# Fitting a minibinder to tRNA dimethylallyltransferase

A tryptophan sits among the arginines and lysines of one helix in bacterial tRNA dimethylallyltransferase, offering a broad aromatic face in a highly charged neighbourhood. This enzyme is the target, and the binder is an 83-residue helical miniprotein.

Target sequence: MNSAIKIIIGATAVGKTNWAIEYARANNAEIISADSMQVYRYMDIGTAKPSITEREEIRHHLIDIVNPEDIYSAHDFVEKANILIADIRQRNKEPLLVGGTGLYINAFIRNFNFPGAPKDPNLRNKLKQRAAIEGIESLYNELKEIDEESTKKISANDLYRIIRALEVYYLTGEKISDFHYKTKSYRPDIDIHHLQKDRSAIYKGIEDRIDSMIAKGLFEEVQMLIDKGYSQDLPSMQALGYKEVIDYFLKKTDKEACISLIKKRTRNFAKRQLTWFRSFPVKKEIFI

Starting binder: EDEEDEEDEEDDEEDDEEDEIMQREFIRHFEKIVEFAIENNLTEKEFERLESLFFIFFMSGDHPDVGSALKAAIKFFKKYIKK

Modelled complex:
Amino acid sequence: MNSAIKIIIGATAVGKTNWAIEYARANNAEIISADSMQVYRYMDIGTAKPSITEREEIRHHLIDIVNPEDIYSAHDFVEKANILIADIRQRNKEPLLVGGTGLYINAFIRNFNFPGAPKDPNLRNKLKQRAAIEGIESLYNELKEIDEESTKKISANDLYRIIRALEVYYLTGEKISDFHYKTKSYRPDIDIHHLQKDRSAIYKGIEDRIDSMIAKGLFEEVQMLIDKGYSQDLPSMQALGYKEVIDYFLKKTDKEACISLIKKRTRNFAKRQLTWFRSFPVKKEIFI
Amino acid sequence: EDEEDEEDEEDDEEDDEEDEIMQREFIRHFEKIVEFAIENNLTEKEFERLESLFFIFFMSGDHPDVGSALKAAIKFFKKYIKK
């Protein structure tokens, strides 16, 4: 019987990396990064990746696994994390999920998967024929038996939505009502620990981190990404820190305004992270 | 320094309430993404891309509200991904 999967969450700049490394050293663990930006190659400074030295000491997974032009999703995270958990346990080590990306943590703890919304014209026509012969109420009652929760939102008179709900179910085996995160139950094998600091300490850490990133060459890193041909329209390039520097290069702001905006938006980002964390089944709060 | 801490505490409480509202709005607008995906026959991959776009635009803080972040995500998706 496997033990629960330990998940360490915390706002940006709280000190997750150092804490996780100390834990992993003491417990023979490997780290699985739950960070939507550290997955991207070449985006190192603005994403605050663990150093090469830190990664050589304790193995970190899901860092530098895609290119900036690739789209990496919460679903990709859940799939890869589950594979890594099994691999790490097979090697008699503890998997440790560490990160602050609430969307990824939520998808993982609910094991959510959107199976696609396929269509089948033959099936759809058969359902239309049934409605014409038996009445729309016959299909609605069937939907109610299969997915009563969906009938709270789908009107008994909305033939199109009734047929779509039935079609998706027949083709995928999934209820439309299950396509929403809040309707899935939590997986039973998780332990979420939340690393905390006073809000003011987090904000001070953010200010210092942004200054450090600039000193390390954040602007040069963004220029290098542009020189490599990565479009400013890429989701990765529109992310916090990168979008503001690009706007500065485009003369939309001066440098001082750019840096101030990065700091402001990073504080707002941290606030949103903390709001996400309050919605999770946190087992232990760890004040550091 | 102490003045900033006191205003930060008061502003933090007010900001926390606003962020709670915004998170509930994010979840509500996520339902609209699922509806859009079903109505437009999105593949699993296409849905994943749209969800990522919405999350990025929501978390960036560049949009005045959650609805504008969602509109931006759908607009980008239609123009560059779903063609």

Every structure and outcome here comes from computation, and none from an experiment. Each variant is built on the running best and compared with it.

## The binder's loop and its first two helices

Tell me if G61->R compromises predicted binding.

Result: It doesn't; it strengthens it in the model, and the mutation is carried forward. Glycine, in the loop after binder helix 2, only grazes the target. Arginine hydrogen-bonds to the backbone and side chain of target Q238 and lies against K243. These contacts apparently outweigh the nearby positive charge of target R265.

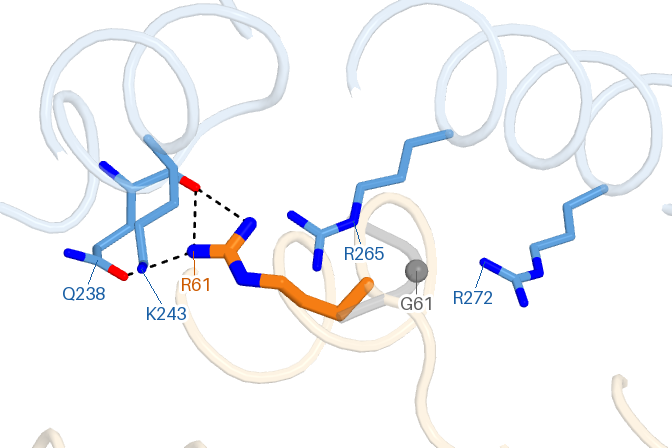
G61->R, with the old residue in gray, the new in orange, and target Q238, K243, R265 and R272 in blue. In every panel, a dashed line is a polar contact in that particular model; some don't hold up in repeat predictions, and the text doesn't count them.

True or false: with D15->G and E31->N, the binder is predicted to bind less well than the running best.

Result: True, modelled binding weakens. Helix 1 loses two salt bridges, from binder D15 to target R199 and from binder E31 to target R161, and the pose shifts. Glycine may also loosen the helix, but either mutation could be responsible.

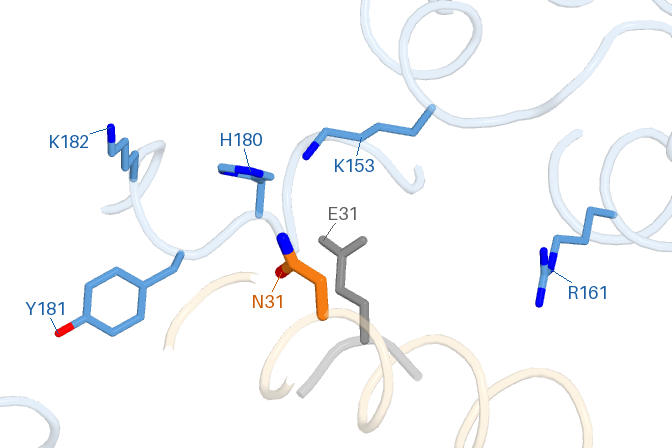
E31->N beside target K153, R161, H180 and Y181.

How does the variant with I27->M, M59->I and D62->E stack up against the running best on predicted binding?

Result: Far behind it. In helix 2, isoleucine keeps methionine's contact with target F269 but loses R272 and Q273. The loop acid at 62 switches from target R265 to K243 and nears the like-charged D247. Binder position 27 has no stable contact either way. The pose moves, and the three effects cannot be separated.

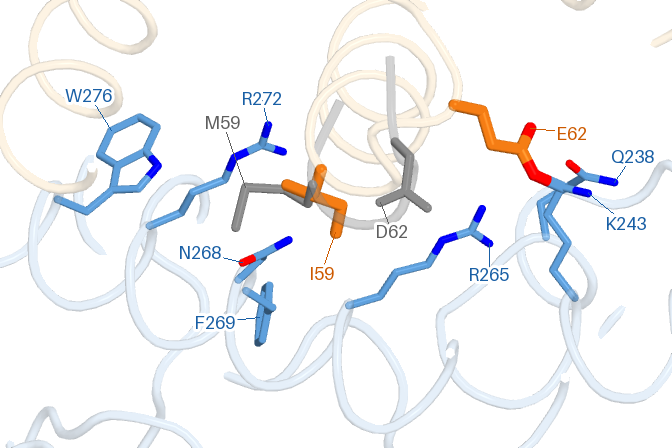
D62->E and M59->I with target K243, R265, F269 and R272.

Could you estimate whether E39->Y, N41->Q and L53->F together strengthen, weaken or preserve binding?

Result: They roughly preserve it, by this estimate, and are not kept. In a shifted pose, binder Y39 spreads over target Y160, R161 and R164, while binder residue 41 trades target P121 for K119. Binder position 53 still meets target P235. Different contacts need not be better ones.

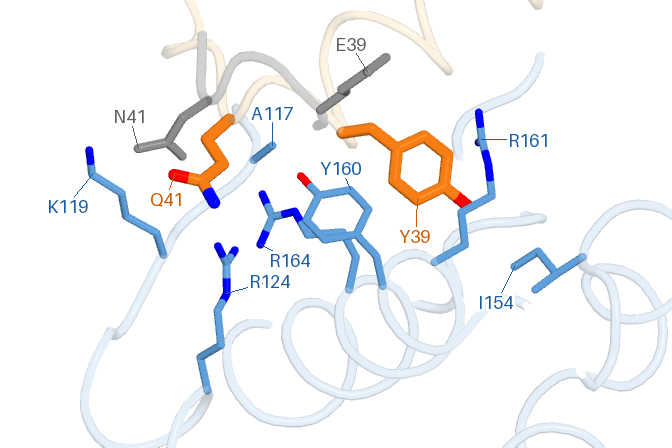
E39->Y and N41->Q near target K119, Y160, R161 and R164, with the old binder overlaid on the new pose.

What does M59->Y do to predicted affinity?

Result: It reduces it sharply in the model. Tyrosine gains a hydrogen bond to target W276, but the contact with target Q273 and the backbone hydrogen bond to R272 disappear as the binder shifts. This spot probably suits a flexible, unbranched chain, which would also fit the isoleucine variant.

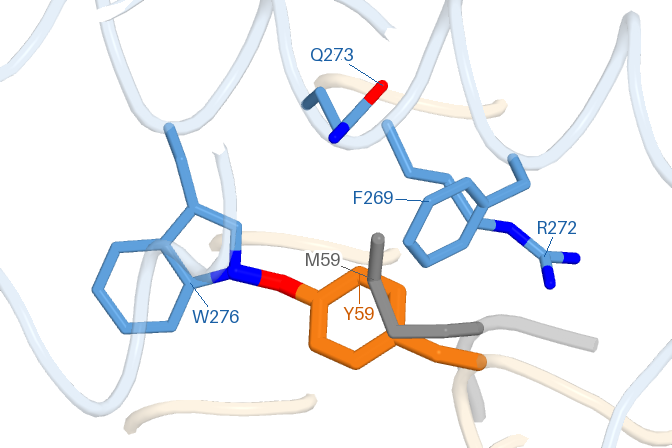
M59->Y among target F269, R272, Q273 and W276.

Tell me if D19->N, R49->W and R61->I compromise predicted binding.

Result: Yes, modelled binding is compromised. Isoleucine at 61 gives up all of arginine's contacts, and tryptophan at 49 loses a hydrogen bond to the backbone of target E69. Binder residue 19 stays against target T275 although the pose changes. The missing hydrogen bonds are a plausible cause.

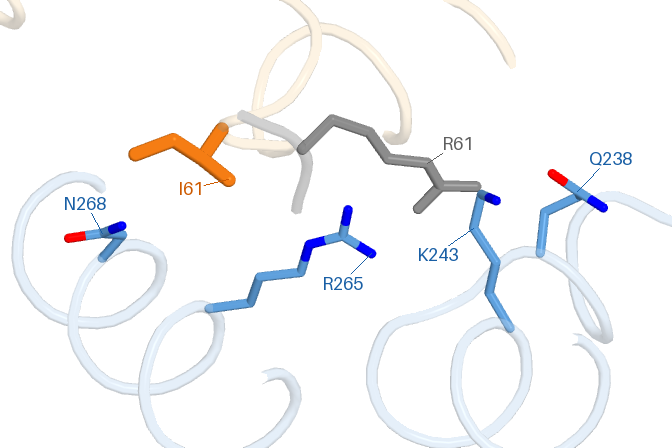
R61->I with target Q238, K243, R265 and N268.

True or false: with D19->W, F55->T and S60->V, predicted binding falls short of the running best.

Result: True, by a wide computed margin. Binder W19 reaches target W276 and S279, but threonine at 55 loses phenylalanine's contacts with target T101 and W276. Binder residue 60 moves from target L240 to A239, the pose shifts, and backbone hydrogen bonds to target R272 vanish. New bulk on helix 1 may be poor compensation for disturbing helix 2.

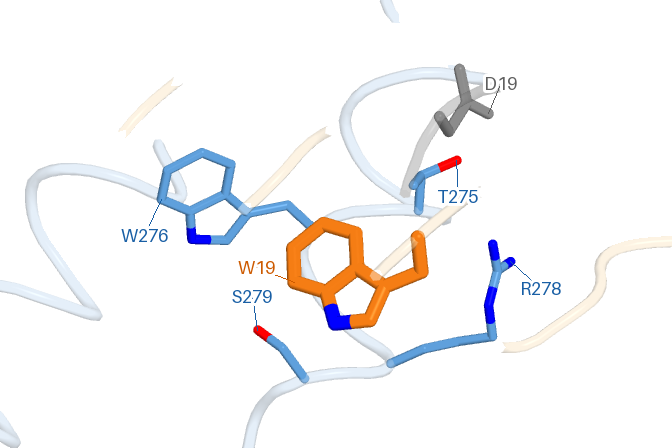
D19->W near target T275, W276, R278 and S279, with the old binder overlaid on the new pose.

## Around target W276, P235 and Q238

How does the variant with Q23->L and L53->Y compare with the running best on predicted binding?

Result: It comes out ahead, and both mutations are kept. Binder position 23 exchanges a hydrogen bond to target S279 for packing against T275 and W276, whose ring is a natural partner for leucine. Binder Y53 retains the contact with target P235 and adds a hydrogen bond to the backbone of D233. Either change, or both, could supply the gain.

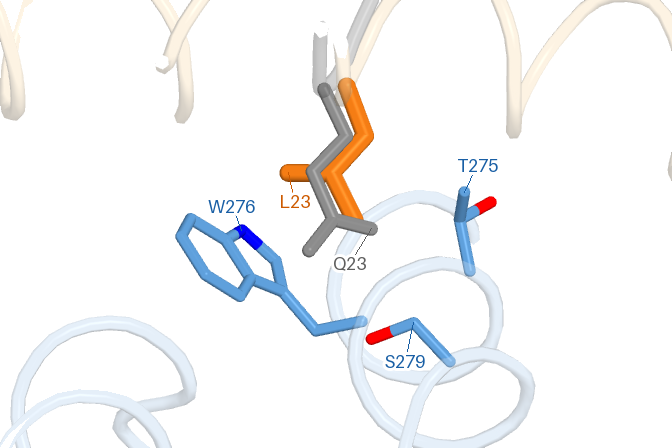
Q23->L beside target T275, W276 and S279.

What is your best estimate: does R61->Q strengthen, weaken or preserve binding?

Result: It weakens it, by this estimate. Glutamine still touches target K243 and bonds to the backbone of Q238, but misses the Q238 side chain. Arginine's reach and multiple hydrogen-bond donors seem to provide what glycine, isoleucine and glutamine do not.

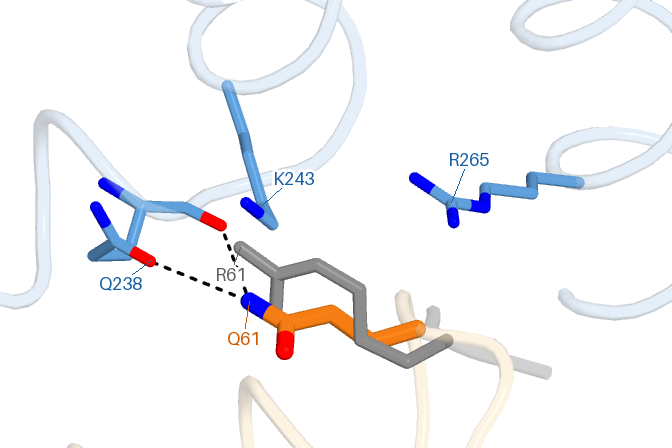
R61->Q with target Q238, K243 and R265.

A basic question: what does I56->L do to predicted affinity?

Result: It reduces it in the model. Isoleucine in helix 2 rests on target P235, while leucine also reaches Q238 and A239. The contacts do not explain the loss.

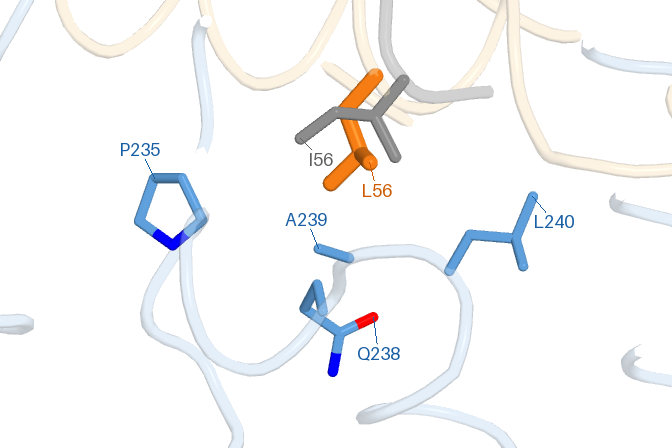
I56->L near target P235, Q238, A239 and L240.

## The charged flanks and the surface under helix 2

Tell me if E35->N compromises predicted binding.

Result: No, modelled binding is essentially intact, and the running best stands. A salt bridge from helix 1 to target R161 gives way to glancing contact with Y160 and R161, so this charge pair looks dispensable.

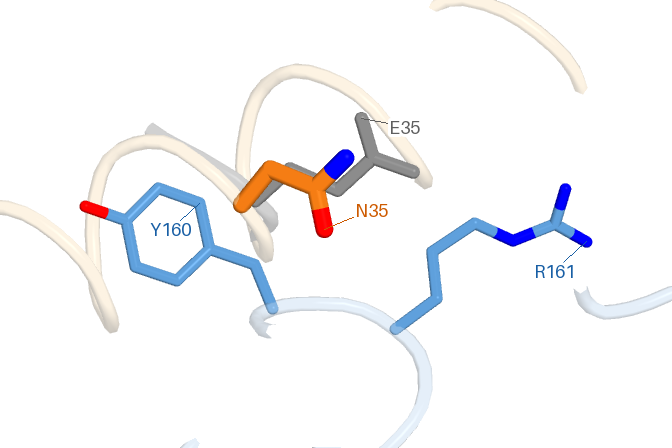
E35->N beside target Y160 and R161.

True or false: with D19->N, E44->R and F58->Y, the binder is no longer expected to bind as well as the running best.

Result: False; it is predicted to bind better, and all three are carried forward. At the start of helix 2, residue 44 leaves target K119 for a hydrogen bond to H75 and a salt bridge with D76, an acid that would repel glutamate. Binder Y58 lies against target W276, and binder N19 stays on target T275. The charge reversal is an attractive explanation, but no variant isolates it.

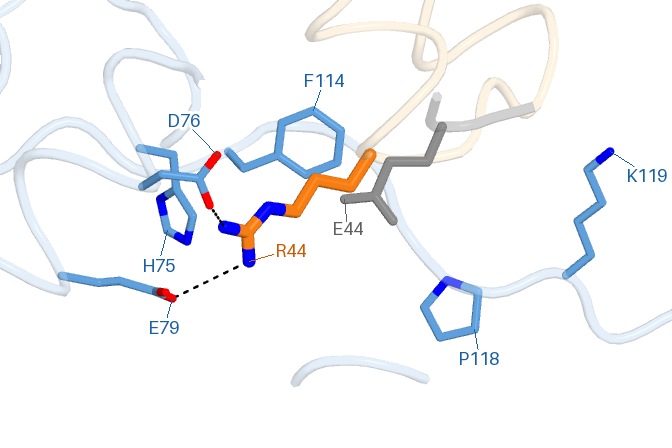
E44->R with target H75, D76, E79 and K119.

How does the variant with E14->L, H29->Y and S60->Y stack up on predicted binding?

Result: Far behind the running best. Binder positions 14 and 29 make little or no target contact. At 60, serine touches target L240, whereas tyrosine also meets A239 and F269. Elsewhere, binder D12 loses its bonds to target R199 and Y203. Crowding at 60 is one possible cause, though it is not tested alone.

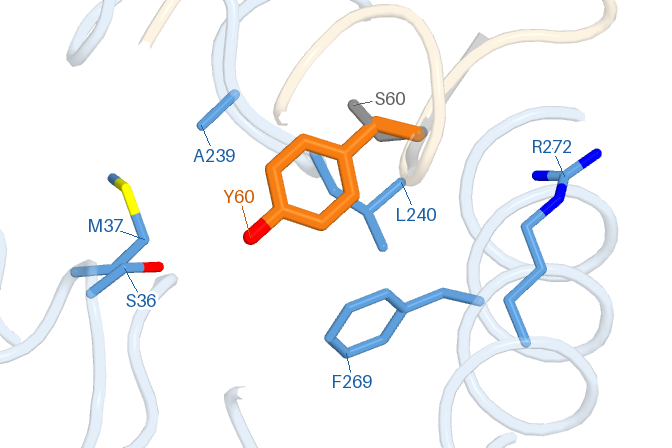
S60->Y among target A239, L240, F269 and R272.

Would you estimate that F55->Y strengthens, weakens or preserves binding?

Result: It roughly preserves it, by this estimate, so phenylalanine stays. Both rings sit against target T101, L103 and W276. Tyrosine adds a hydrogen bond to the backbone of target G102, which may only repay the cost of taking its hydroxyl out of water.

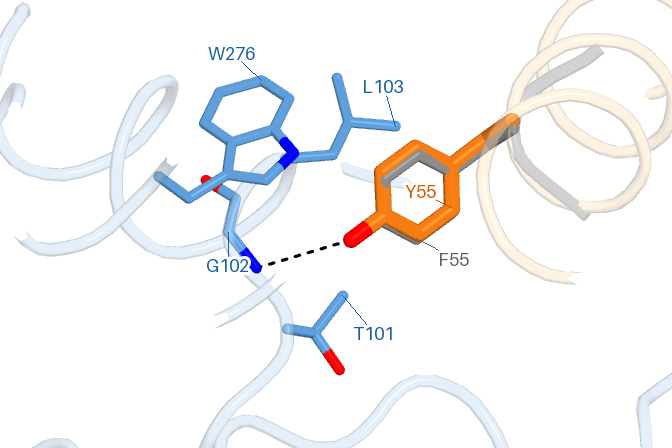
F55->Y with target T101, G102, L103 and W276.

## Binder helix 3 and the rim of the site

What does F76->L do to predicted affinity?

Result: It leaves it about the same in the model, and is not adopted. Leucine in helix 3 touches target D233 and Q238 just as phenylalanine does, suggesting that a ring is unnecessary here.

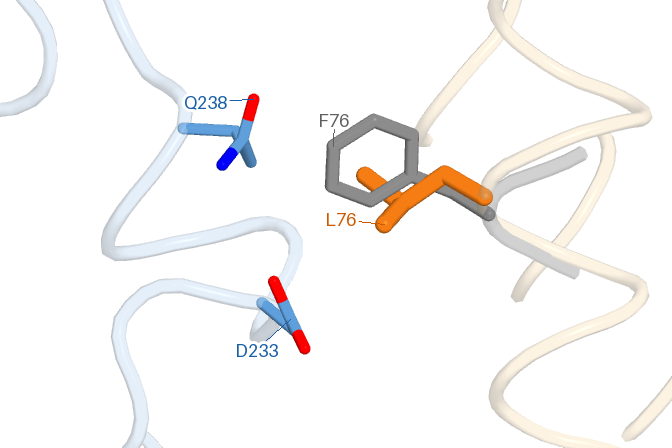
F76->L beside target D233 and Q238.

Tell me if D12->E, N41->G and I56->A compromise predicted binding.

Result: Yes, computed binding suffers. Binder E12 holds on to target R199 and Y203 but loses the salt bridge with K271. Glycine at 41 gives up hydrogen bonds to target R124 and R164, and alanine at 56 no longer reaches target P235. Each loss could contribute.

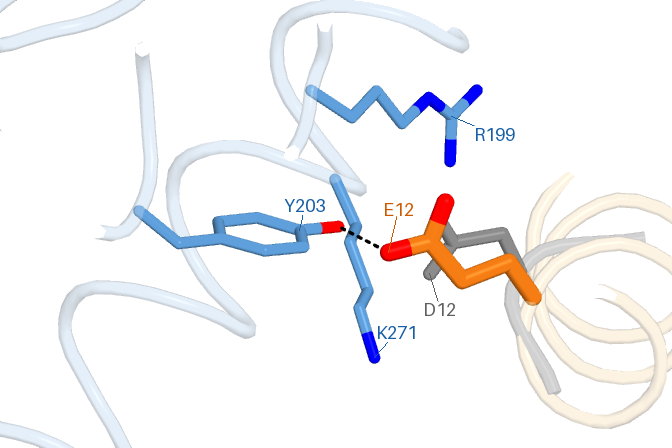
D12->E with target R199, Y203 and K271.

## What this target wants

The overall best carries D19->N, Q23->L, E44->R, L53->Y, F58->Y and G61->R. Its predicted binding is far better than that of the starting design, and its interface is modelled with confidence.

Final binder: EDEEDEEDEEDDEEDDEENEIMLREFIRHFEKIVEFAIENNLTRKEFERLESYFFIFYMSRDHPDVGSALKAAIKFFKKYIKK

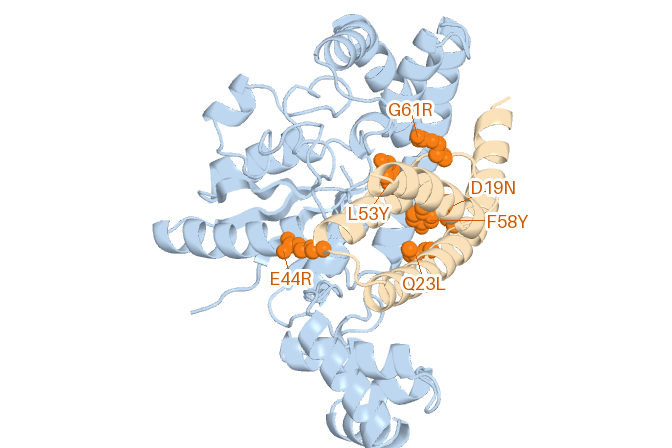
The final complex, with the target in pale blue, the binder in pale orange and the mutated side chains as orange spheres.

The clearest preferences come from single mutations. The predictions favor arginine at binder position 61 to bond with target Q238, methionine at 59 against target F269, R272 and Q273, and isoleucine at 56 on target P235. Binder position 55 accepts phenylalanine or tyrosine, 76 tolerates leucine, and 35 can lose its charge.

Combined mutations give more tentative support to binder L23 and Y58 around target W276, binder Y53 at the backbone of target D233, and binder R44 opposite target D76. They also suggest keeping the binder's acids at 12, 15 and 31, which face basic target residues, and its hydrogen-bonding N41.

The predictions disfavor tyrosine at binder position 59, leucine at 56 and the shorter replacements for R61. With less certainty, they also argue against enlarging binder S60 or removing the ring at 55.